Side-chain recognition between a minibinder and RfaH

The target is the transcription antitermination protein RfaH from Pseudomonadaceae.

Target sequence: MDRHTETPAKAWYLLQCKPRQDGRAQEHLMRQGFECFAPVFTVQAICAGKLREQQQPLFPGYVFIRMGAEDSWLSLRSTRGVNRVVAFCGQPCQVQDAIVDHLRQRCAAIGPRPALVPGDRVQVNVGGFAEMEAIFLSMEGEERVMLLLNVLNRQQRIQVSLASVQPVQRRAVSSL

Starting binder sequence: GSSSLEEDIETVFVEYLIYLAAGKPASKLSRFGDFVLEVKKEDGNYYIEIRKDGKPLLRINVNEFPELKREVEEILSR

All structures and outcomes here come from computational prediction, and none from a laboratory measurement.

The starting binder serves as the reference for the first design, which has isoleucine in place of Glu67. This glutamate, in the binder's second helix, forms a salt bridge with the target's Arg113. The modelled interface deteriorates sharply, and the substitution is dropped. Isoleucine rests against the target's Leu58 and Ile110 but cannot pair with a charge. Nearby, the binder's Glu71 gains a salt bridge to the target's Arg106, while the binder's Arg70 comes close to that same positive residue. The new contacts probably fail to repay the lost ion pair and the added repulsion.

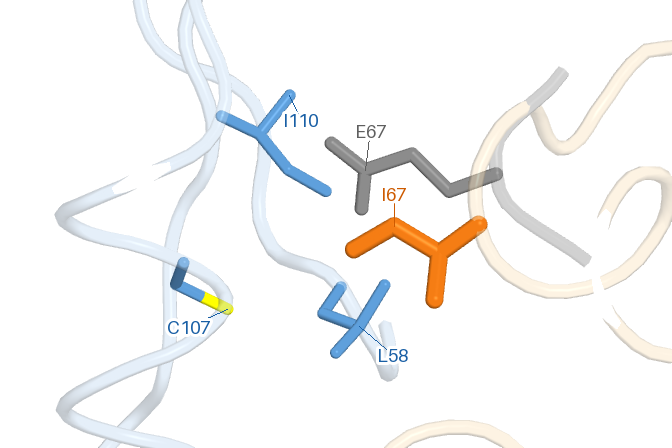
Isoleucine (orange) in place of Glu67 (gray), with the old binder laid onto the new pose and the target's Leu58, Cys107 and Ile110 in blue. Dashes in these pictures mark polar contacts in a single prediction; the text goes by what most predictions agree on, which may be fewer bonds.

The next design puts valine in place of Gly33, a binder loop residue that only grazes the target's Phe88. The result is a severe deterioration of the modelled interface, and glycine stays. No reliable bound arrangement emerges, so valine's contacts are unknown. Its side chain branches right beside the backbone, which may be awkward in this loop.

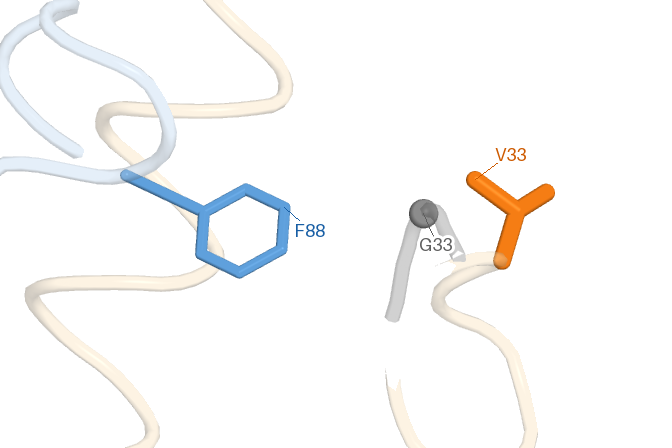
Valine in place of Gly33, laid onto the reference pose beside the target's Phe88.

In the binder's first helix, a design tries proline in place of Glu15, which makes only faint contact with the target's Cys93. The modelled interface deteriorates greatly, and the reference stands. The binder's placement becomes uncertain. Proline lacks the amide hydrogen needed for helical hydrogen bonding, so the likely cause is distortion of a helix that carries many of the contacts.

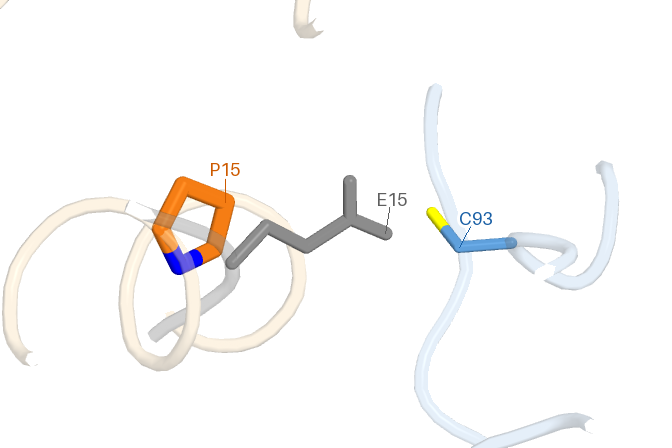
Proline in place of Glu15, with the target's Cys93.

Earlier in the same helix, aspartate goes in place of Glu7, which lies against the target's Arg84. The modelled interface is essentially unchanged, so glutamate is retained. Aspartate keeps the contact and forms a salt bridge with Arg84, and the binder's Phe13 now meets the target's Leu176. Either acid appears to suit this basic neighbour, and the extra contacts bring no evident benefit.

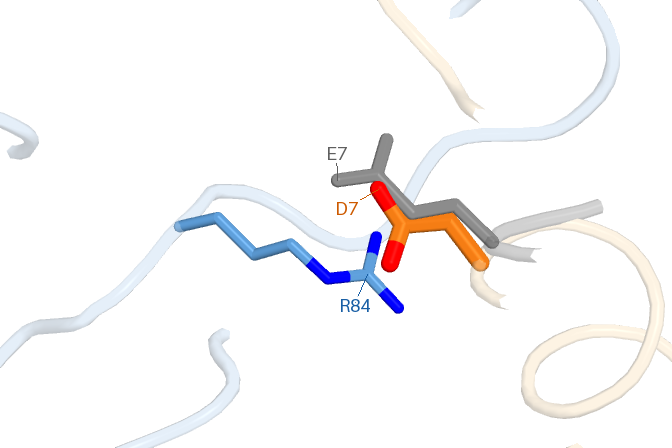
Aspartate in place of Glu7, with the target's Arg84.

Another design has arginine in place of Gly33, the loop residue at the fringe of the target's Phe88. The modelled interface improves, and this design becomes the reference. Arginine lies against Phe88, although the binder's Glu7 loses its packing on the target's Arg84. A long, flexible side chain can cover an aromatic ring while keeping its charged tip in water. That may explain the contrast with valine, whose bulk stays close to the backbone.

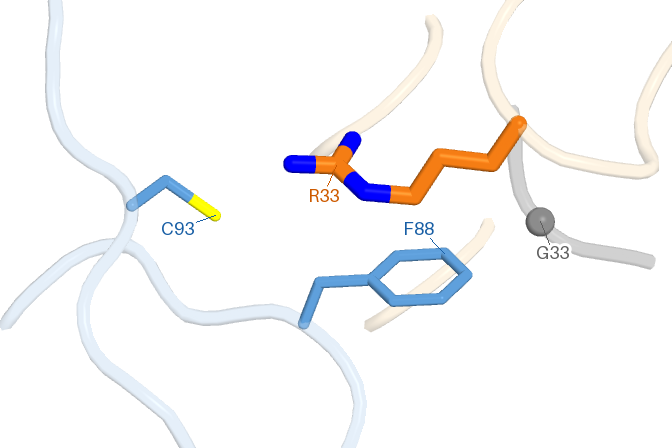
Arginine in place of Gly33, with the target's Phe88 and Cys93.

With Arg33 carried forward, a design places asparagine in place of Ala22. This alanine, at the end of the binder's first helix, nestles against the target's Ile99 and Leu103. Here the modelled interface deteriorates heavily, and alanine is kept. The complex has no dependable pose. Asparagine is larger and polar, and a close-fitting hydrocarbon surface probably offers its amide neither room nor hydrogen-bonding partners.

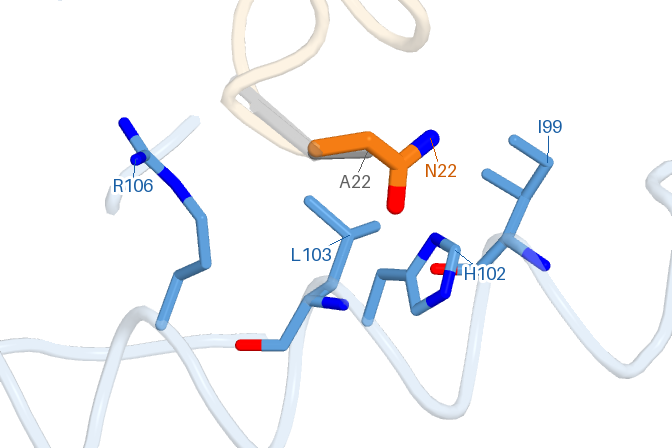
Asparagine in place of Ala22, laid onto the reference pose near the target's Ile99, His102, Leu103 and Arg106.

The following design has valine in place of Thr11 in the first helix. The threonine touches the target's Val86 and Ala87 and hydrogen-bonds to the backbone of Ala87. The modelled interface deteriorates, and the substitution is set aside. Valine still fits against the target, at Val86 and Phe88, but the hydrogen bond is gone, as is one from the binder's Ser3 to the backbone of the target's Gly90. Because valine has nearly threonine's shape with a methyl for the hydroxyl, the comparison suggests that the hydroxyl matters.

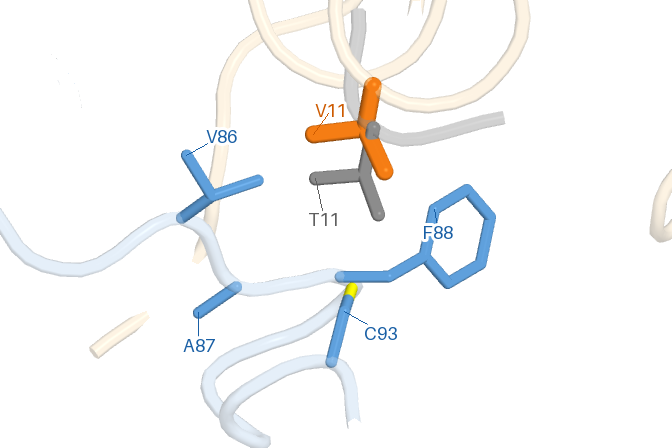
Valine in place of Thr11, with the target's Val86, Ala87, Phe88 and Cys93.

One helical turn along, tyrosine is tried in place of Glu15, the residue that brushes the target's Cys93. The modelled interface holds about level, and the reference remains. Tyrosine packs against the target's Cys93 and Val95 and hydrogen-bonds to the backbone of Cys93, while the binder's Glu7 regains contact with the target's Arg84. These contacts do not explain the lack of gain. The glutamate does seem dispensable, which supports the idea that proline acts through the backbone.

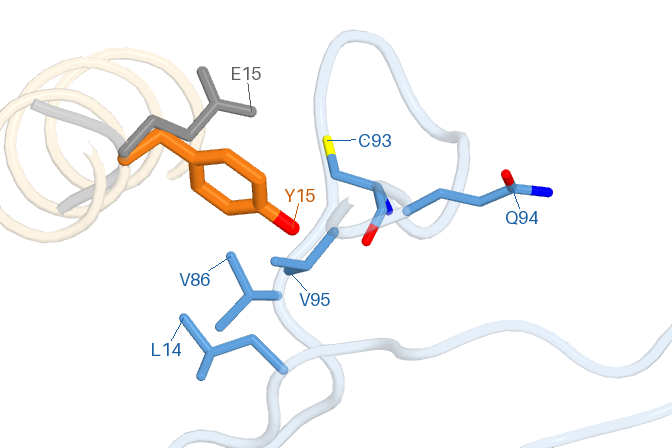
Tyrosine in place of Glu15, with the target's Leu14, Val86, Cys93, Gln94 and Val95.

A further design carries alanine in place of Glu10, a first-helix residue that forms a salt bridge with the target's Arg84. A steep deterioration of the modelled interface follows, so the glutamate stays. The binder no longer settles convincingly on the target. Alanine suits a helix well, which points to the missing acidic side chain as the cause. The neighbouring Glu7 apparently cannot stand in for it.

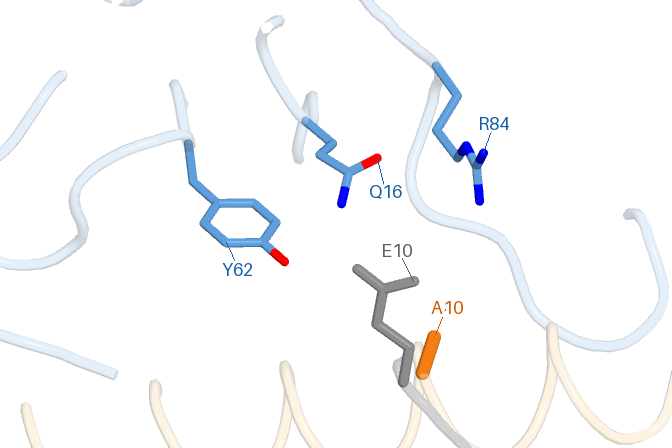
Alanine in place of Glu10, laid onto the reference pose near the target's Gln16, Tyr62 and Arg84.

Next comes tyrosine in place of Asp8, also in the first helix. The aspartate sits against the target's Phe88 and hydrogen-bonds to the backbone of its Cys89. The modelled interface deteriorates drastically, and the design is discarded. Its pose is too uncertain to reveal contacts. A short carboxylate is well suited to a backbone amide at close range, whereas tyrosine's ring probably crowds the target's loop and carries its hydroxyl too far out to replace the bond.

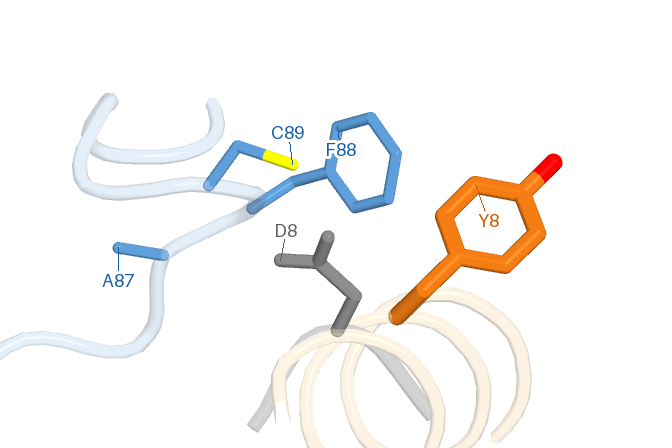
Tyrosine in place of Asp8, with the target's Ala87, Phe88 and Cys89.

Just beyond the first helix, a design has tyrosine in place of Gly23, a loop residue in marginal contact with the target's Arg106. Little changes in the quality of the modelled interface, and glycine is retained. The ring lies on the target's Ile99 and His102, but the binder's Ala22 and Lys24 both lose contact with Ile99. The substitution seems to trade one way of covering this patch for another.

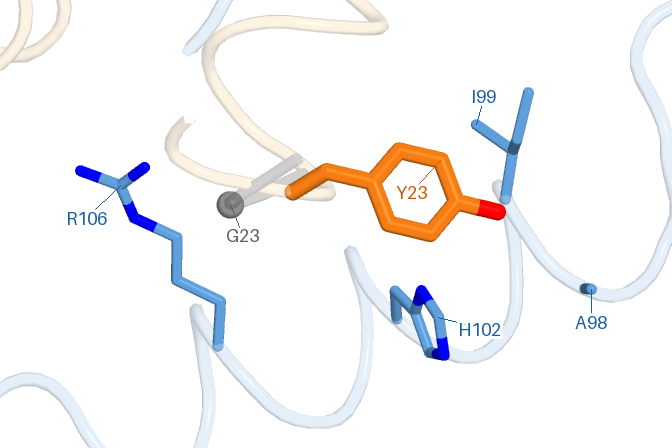
Tyrosine in place of Gly23, with the target's Ala98, Ile99, His102 and Arg106.

Within the first helix, another design puts tyrosine in place of Ile18, which presses against the target's Phe59 and Phe64. The modelled interface deteriorates by a wide margin, and isoleucine remains. No trustworthy pose is found. Although aromatic rings often pair well, this nonpolar site probably cannot accommodate a longer, rigid side chain with a hydroxyl at its tip.

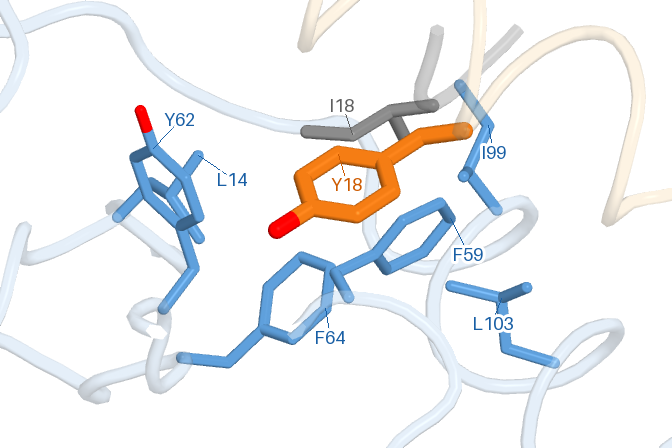
Tyrosine in place of Ile18, with the target's Leu14, Phe59, Tyr62, Phe64, Ile99 and Leu103.

In the loop before the binder's second helix, asparagine goes in place of Phe65, which scarcely reaches the target's Ser174. The modelled interface neither improves nor deteriorates appreciably, so the reference keeps phenylalanine. Asparagine only skims the target's Ala172 and Ser174, and the binder's Ala22 and Lys24 lose contact with the target's Ile99. In this pose, the ring appears to contribute little.

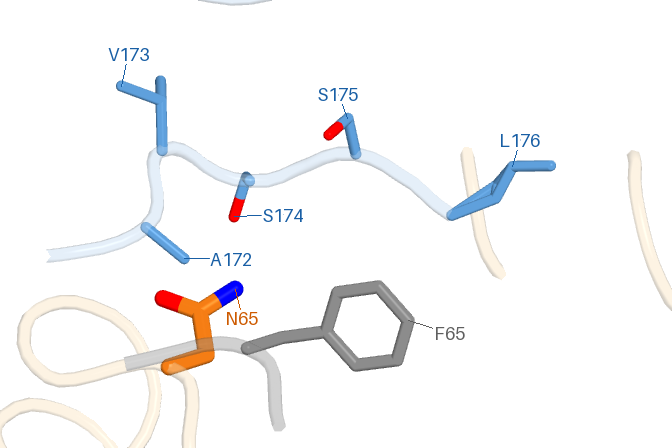
Asparagine in place of Phe65, with the target's Ala172, Val173, Ser174, Ser175 and Leu176.

A design then tries phenylalanine in place of Arg33, the binder loop residue resting on the target's Phe88. The modelled interface deteriorates markedly, and arginine is kept. The binder's position is again unresolved. Both hydrophobic residues tried here, valine and phenylalanine, fare much worse than the residues they replace. The position may need flexibility or compatibility with water, though these designs cannot separate the two.

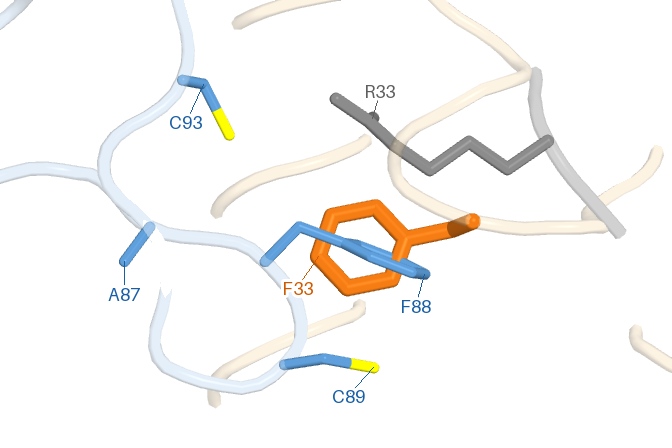
Phenylalanine in place of Arg33, laid onto the reference pose near the target's Ala87, Phe88, Cys89 and Cys93.

In the binder's fourth strand, a design has arginine in place of Leu58, which makes no consistent contact with the target. The modelled interface improves, making this design the reference. Arginine has no lasting target contact either, but the pose shifts. The binder's Leu17 and Phe65 now meet the target's Phe59 and its Glu7 returns to the target's Arg84, while its Lys24 leaves the target's Ile99. The benefit is presumably indirect, and the contacts do not show how the substitution produces the shift.

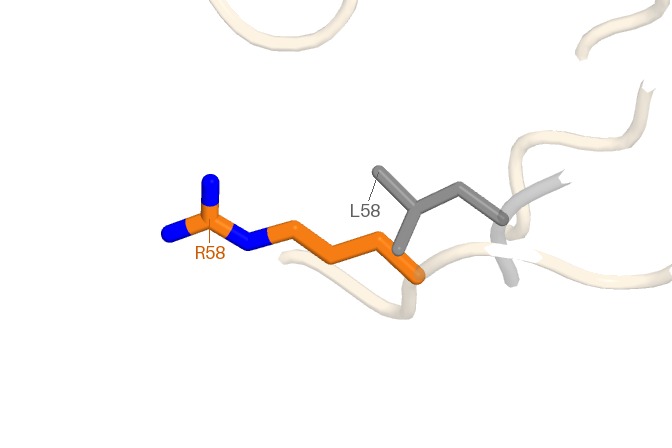
Arginine in place of the binder's Leu58, with no target residue close enough to be drawn.

This design is the best overall, with arginine in place of both Gly33 and Leu58. Its modelled interface is greatly improved over the starting binder's and is predicted with confidence.

Final binder sequence: GSSSLEEDIETVFVEYLIYLAAGKPASKLSRFRDFVLEVKKEDGNYYIEIRKDGKPLRRINVNEFPELKREVEEILSR

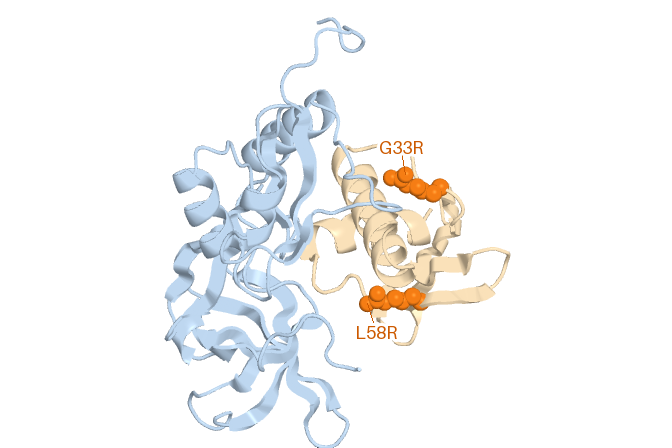
The whole final complex, with the target in pale blue, the binder in pale orange and the side chains that differ from the start as orange spheres.

The predictions favor a binder whose first helix stays intact and carries closely fitted polar and nonpolar groups. At one end, they favor Glu10 opposite the target's Arg84, with either acid tolerated at position 7, and the short hydrogen-bonding side chains of Asp8 and Thr11 against the backbone of the target's Cys89 and Ala87. Further along, they favor aliphatic Ile18 against the target's Phe59 and Phe64, and small, nonpolar Ala22 beside its Ile99. In the final pose, the binder's Leu17, Ala21, Phe65 and Leu68 also gather around the target's Phe59.

Outside that helix, the predictions favor a long, flexible arginine at binder position 33 against the target's Phe88, an acid at 67 facing the target's Arg113, and arginine at 58, away from the contact surface. They disfavor proline within the first helix, tyrosine at 8 or 18, asparagine at 22, valine or phenylalanine at 33, and nonpolar replacements for Glu10, Thr11 or Glu67. Tyrosine at the peripheral positions 15 and 23 is tolerated, but its added contacts bring no predicted gain in binding.